An arginine stands among acidic side chains on a helix of the target, a DUF6894 domain-containing protein from Mesorhizobium sp. Beside that helix lie strands bearing hydrophobic residues. The binder is an antibody Fv. Every structure and every change in binding described here comes from computation, and none has been measured.

Target sequence: MRFFFDLVQDGVLSADDTGLDFGTAEAAKAEAARTVLEVAADLFHNPFRSLAIQLRDPSGRMIHIAELRFYARDMP

Starting binder: VH: QVQLVQSGSEVKKPGASVTVSCKASGYTVPDALSHWVRQAPGQGLEWIGWILEYWGITNYGQKFEDRVSMTRETSISTAYMELRSLRSDDTAVYYCLTTWRRYGELFEYWGQGTLVTVSS VL: DIQMTQSPSTLSASVGDRVTITCRASQTVSTRLAWYQQKPGKAPNILIYKASTLQNGVPARFSGGGSGTEFTLTISGLQPDDFATYYCQQYYGKPYTFGQGTKVEIK

Binder residues carry the prefix H: for the heavy chain or L: for the light chain, and target residues have no prefix. Numbering is sequential along each chain and follows no antibody scheme. Each mutant is built on the incumbent, the best design so far, and compared with it. The starting binder is the first incumbent.

How does W to H at position H:55 rate for affinity: positive, negative or null?

Result: Strongly negative, by prediction. In CDR-H2, H:W55 hydrogen-bonds to the backbone of F5 and rests against L7, S14, T35, V39 and I53, spanning strands and helix. The mutant has no reliable placement on the target. Histidine can also donate a hydrogen bond, but is probably too small and polar for this largely hydrophobic pocket. The incumbent stays.

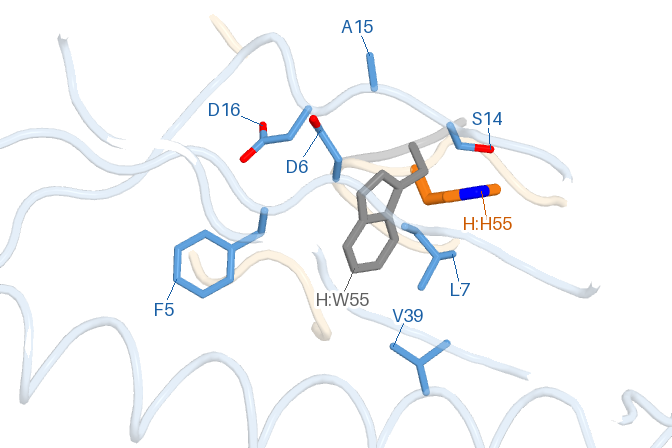
W to H at H:55, overlaid on the incumbent's pose near F5, L7 and V39, with the old side chain gray, the new one orange and target residues blue. Only one of the repeated predictions is pictured each time, with dashes for its possible hydrogen bonds; some don't hold up in repeat predictions, and the text doesn't count them.

After K to L at position L:94, does the binder bind the target more or less avidly?

Result: Less avidly, the prediction says. The CDR-L3 lysine has no consistent partner, whereas leucine reaches H45. Elsewhere, H:R101 gains a salt bridge with E38, H:P30 and H:Y54 add contacts, and H:D31 leaves T35. These mostly added contacts do not explain the decline, and the edit is dropped.

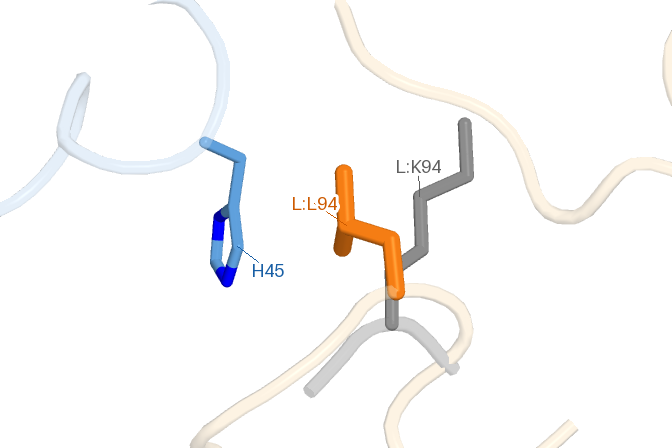
K to L at L:94, beside H45.

What does D to E at position H:31 do to the binder's affinity?

Result: Nothing meaningful; computed affinity holds steady. In CDR-H1, H:D31 touches T35 and E38 and lies near the like charges of E31 and E38. The longer glutamate forms a salt bridge with R34 but leaves T35 and remains near E31. H:Y54 gains a hydrogen bond to D16, while H:P30 loses F5. Gains and losses may cancel, and the incumbent stands.

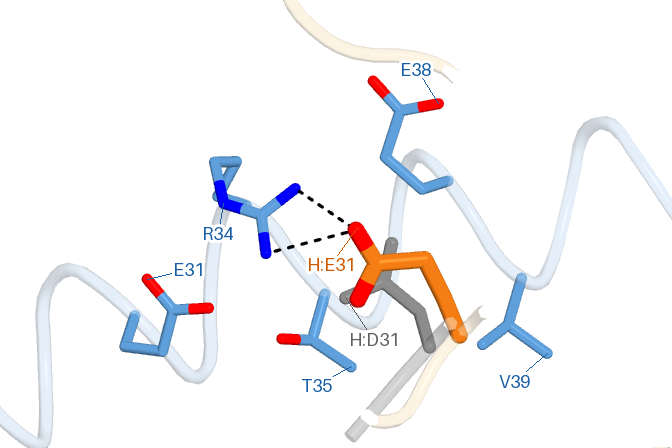
D to E at H:31, with E31, R34 and E38.

Would L to T at position H:33, with I to N at position H:57, leave the binder binding any differently?

Result: Yes, far more weakly, as modelled. H:L33 of CDR-H1 lies against D42, and H:I57 of CDR-H2 only grazes L7 and S14. With polar side chains replacing both hydrophobic ones, no convincing complex emerges. Either edit could be responsible, and neither is kept.

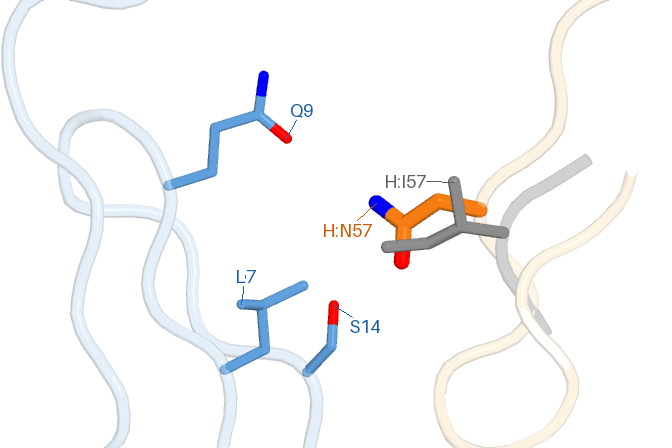
I to N at H:57, near L7, Q9 and S14.

Does Y to D at position H:54, with R to K at position H:101, bring about stronger binding?

Result: No, predicted binding weakens sharply. H:Y54 of CDR-H2 covers D16 and T18 in a target loop and hydrogen-bonds to the backbone of G19. H:R101 of CDR-H3 just brushes E38. The mutant's position is uncertain. Aspartate removes the ring and would bring negative charge toward D16, a plausible cause, though the paired edit prevents a firm assignment. Both are discarded.

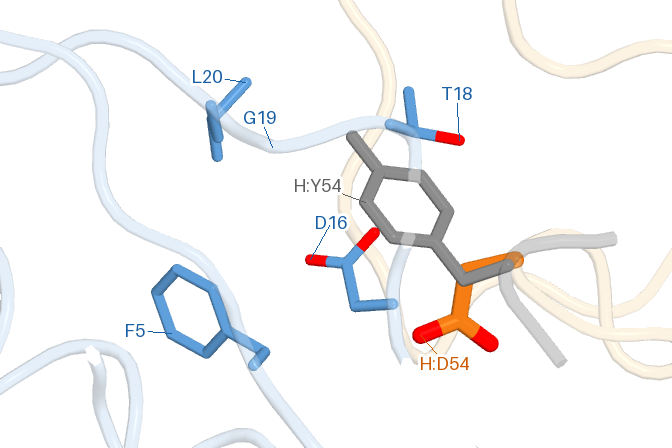
Y to D at H:54, overlaid on the incumbent's pose by D16, T18 and G19.

Is Y to G at position H:54 positive, negative or null for affinity?

Result: Very negative, most likely, and again without a dependable model of the complex. Glycine offers no side chain to meet D16, T18 or G19, and it may loosen CDR-H2. Losing tyrosine is thus costly even with no charge introduced. The incumbent remains.

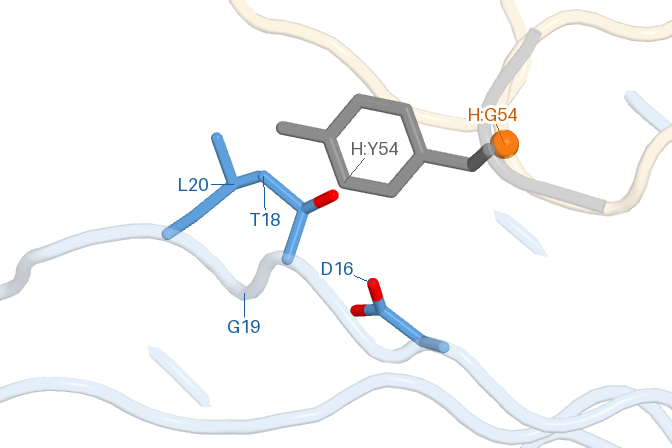
Y to G at H:54, with D16, T18, G19 and L20.

After Y to D at position H:54 and Y to R at position H:103, is binding more or less avid?

Result: Much less avid, by prediction. Besides giving up the H:Y54 loop contacts, this mutant replaces a CDR-H3 tyrosine that touches and hydrogen-bonds to R34. Arginine there could repel R34, but the complex is too uncertain to tell, and losing H:Y54 may be enough by itself. Neither edit is retained.

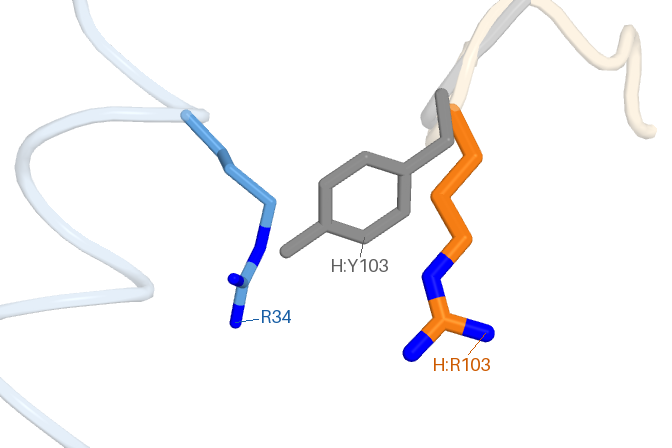
Y to R at H:103, overlaid on the incumbent's pose next to R34.

What does R to P at position H:101 do to affinity?

Result: It lowers the predicted affinity. Both residues merely skim E38. H:Y54 gains a hydrogen bond to D16 and L:Y96 one to H45, but H:P30 loses F5 and H:D31 loses T35. Proline removes positive charge near an acidic helix and constrains CDR-H3, either of which might matter. Arginine stays.

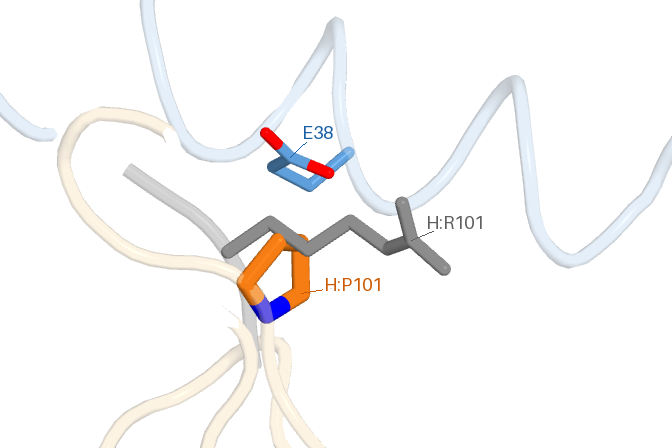
R to P at H:101, near E38.

Would W to V at position H:55 make the binder bind any differently?

Result: Yes, it is expected to bind far more weakly, with no trustworthy pose. Valine is hydrophobic, but its short side chain can neither bond to the F5 backbone nor plausibly span from L7 to V39. Taken with histidine, this suggests that the pocket needs tryptophan's large ring. The edit is set aside.

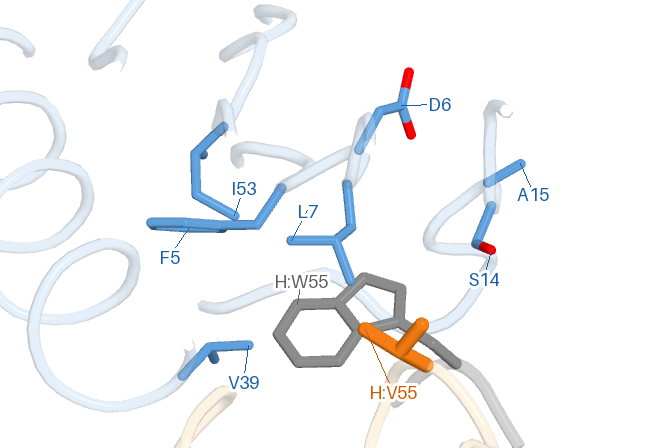
W to V at H:55, overlaid on the incumbent's pose among F5, L7, V39 and I53.

Does E to R at position H:105 bring about stronger binding?

Result: Yes, stronger binding is predicted. Neither side chain at this CDR-H3 position holds a contact with the target, and the visible gain is elsewhere, where H:Y27 meets L20. Reversing the charge may suit a site bearing E31, E38 and D42, or may shift the loop, but the contacts do not settle the reason. This mutant becomes the incumbent.

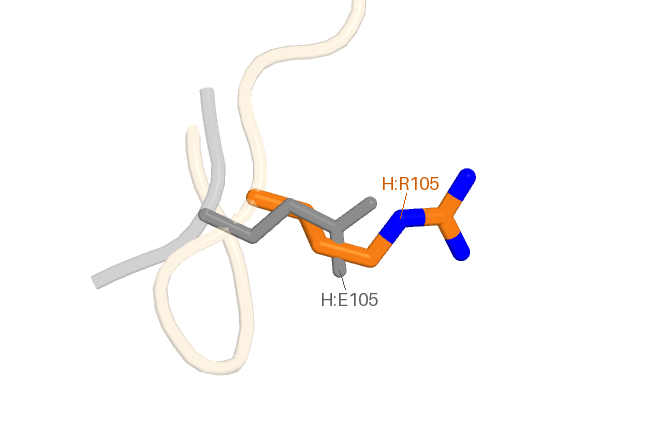
E to R at H:105, with no target residue close enough to draw.

How do L to V at position H:33 and Y to F at position H:103 together rate for affinity?

Result: Negative, most likely. The shorter valine scarcely reaches D42, and phenylalanine, lacking the hydroxyl, loses both the hydrogen bond and the contact with R34. New hydrogen bonds from H:T74 to T18 and L:Y96 to H45 apparently do not compensate, and H:Y27 and H:P30 slip off L20 and F5, respectively. The cost cannot be divided between the edits, and both are dropped.

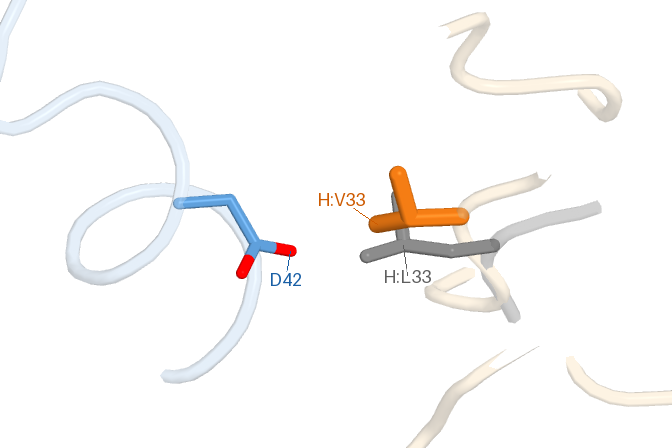
L to V at H:33, beside D42.

After L to P at position H:33, does the binder bind more or less avidly?

Result: Far less avidly, according to the prediction. Proline retains only a faint touch on D42. H:Y103 no longer rests against R34 and H:Y27 leaves L20, although H:Y54 adds contacts with D16 and L20. Leucine's reach seems useful, and proline may also distort the backbone. The incumbent holds.

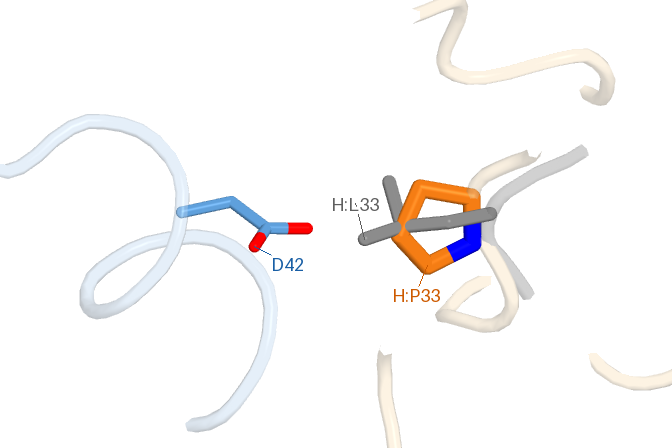
L to P at H:33, beside D42.

What do P to V at position H:30 and D to E at position H:31 do to affinity?

Result: They lower it greatly, by computation. In CDR-H1, H:P30 lies against F5 and L20; valine keeps L20 but trades F5 for T35. The glutamate remains near E31, this time without a salt bridge to R34, and H:Y27 and H:Y103 lose contacts. Glutamate alone is neutral in the starting binder, which casts suspicion on valine or the combination. Neither is kept.

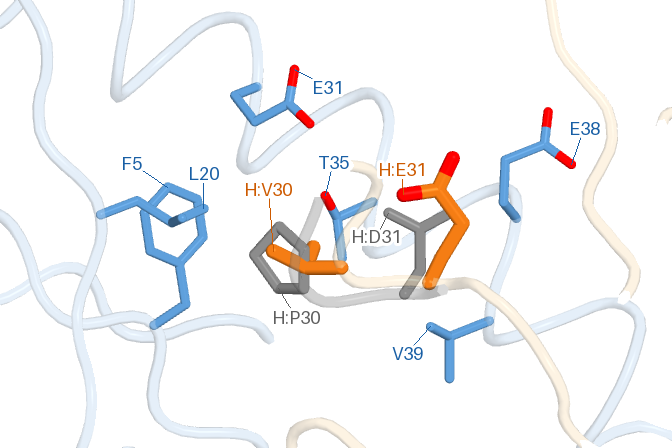
P to V at H:30 and D to E at H:31, with F5, L20, E31 and T35.

Would P to M at position H:30, with E to T at position H:53, leave the binder binding any differently?

Result: Yes, more strongly, as modelled. Long, flexible methionine keeps F5 and L20 while extending to E31 and T35. Position H:53 in CDR-H2 has no lasting contact before or after, but sheds a negative charge. H:L52 now meets V39, H:Y54 hydrogen-bonds to D16, and H:D31 moves away from E31 and T35. Better filling and less repulsion could both contribute. The pair enters the new incumbent.

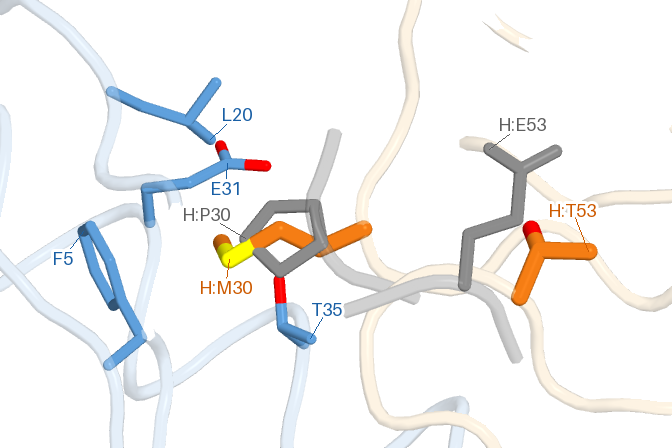
P to M at H:30 and E to T at H:53, with F5, L20, E31 and T35.

Does R to P at position H:102, with Y to K at position H:103, bring about stronger binding?

Result: No, computed binding weakens greatly. H:R102 of CDR-H3 forms a salt bridge with E31 and lies against R34 despite their like charge, while H:Y103 has no regular partner in this incumbent. Proline only grazes R34 and E38, and lysine only E38. H:R101 also loses the salt bridge and backbone hydrogen bond it now makes with E38. Lost charge pairing is a likely cause, though neither edit is isolated. Both are discarded.

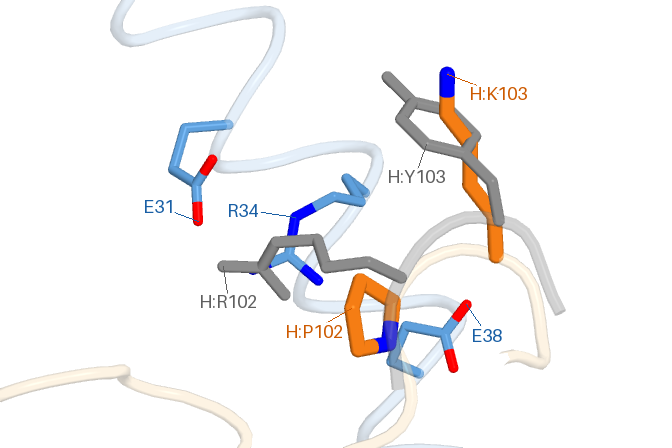
R to P at H:102 and Y to K at H:103, with E31, R34 and E38.

Is Y to V at position H:54 positive, negative or null for affinity?

Result: Negative, by prediction. Tyrosine here hydrogen-bonds to D16 and the G19 backbone and covers D16, T18 and L20. Valine only touches D16, and H:D31 again sits near E31. A small hydrophobic side chain seems to replace just part of what the ring and hydroxyl provide. Tyrosine stays.

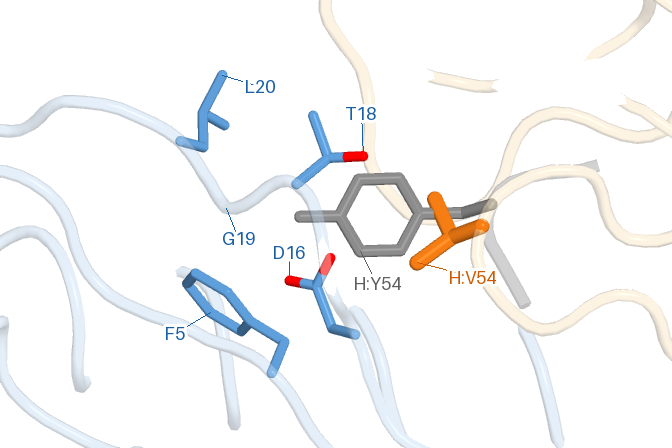
Y to V at H:54, with D16, T18, G19 and L20.

After V to P at position H:29 and D to S at position H:31, is binding more or less avid?

Result: More avid, the prediction indicates. H:D31 has a salt bridge with R34 in this incumbent, but also faces the like charge of E38. Neutral serine gives up that bridge and hydrogen-bonds to E38. H:R102 takes over from H:R101 in pairing with E38, and H:W55 loses V39. Neither residue at H:29 keeps a target contact, though proline may stiffen CDR-H1. Relief of repulsion is plausible, but the credit belongs to the pair, and both edits are kept.

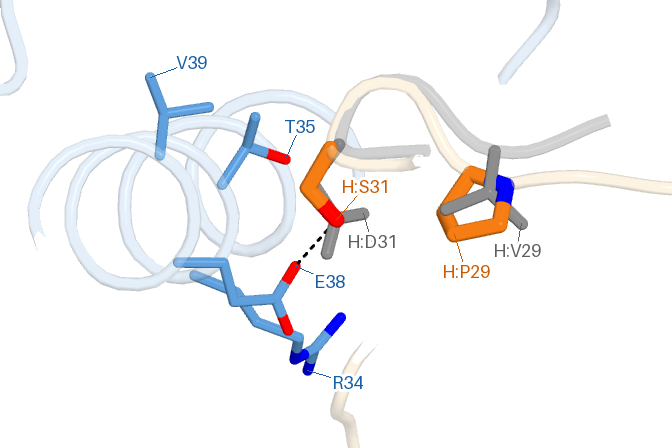
V to P at H:29 and D to S at H:31, with R34, T35 and E38.

This mutant is the overall best, with a confidently modelled interface and far better predicted binding than the start. It carries H:P29, H:M30, H:S31, H:T53 and H:R105.

Final binder: VH: QVQLVQSGSEVKKPGASVTVSCKASGYTPMSALSHWVRQAPGQGLEWIGWILTYWGITNYGQKFEDRVSMTRETSISTAYMELRSLRSDDTAVYYCLTTWRRYGRLFEYWGQGTLVTVSS VL: DIQMTQSPSTLSASVGDRVTITCRASQTVSTRLAWYQQKPGKAPNILIYKASTLQNGVPARFSGGGSGTEFTLTISGLQPDDFATYYCQQYYGKPYTFGQGTKVEIK

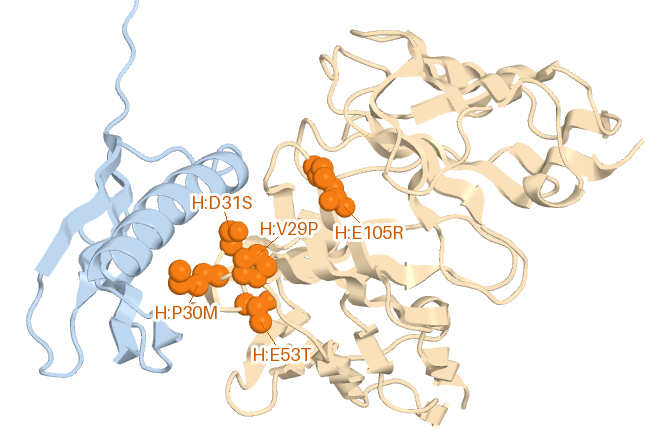
The whole final complex, with the target pale blue, the binder pale orange and the side chains that differ from the start as orange spheres.

For this target, the predictions favor large aromatic side chains in CDR-H2: tryptophan at H:55 for the pocket around F5, L7 and I53, and tyrosine at H:54 for the loop at D16, T18 and G19. Hydrophobic side chains with reach support them, with H:M30 against F5, L20 and T35, H:L33 against D42, H:L52 against V39 and H:W50 against L43.

Along the acidic helix, they favor neutral or positive partners: H:S31 hydrogen-bonded to E38, H:R102 paired with E31 and E38, and H:R101 paired with D42. Every improving mutant removes an acidic residue from the binder, though only the edit at H:105 does so alone. The predictions argue against smaller residues at H:54 and H:55, proline at H:33 or H:101 and probably H:102, and leucine at L:94.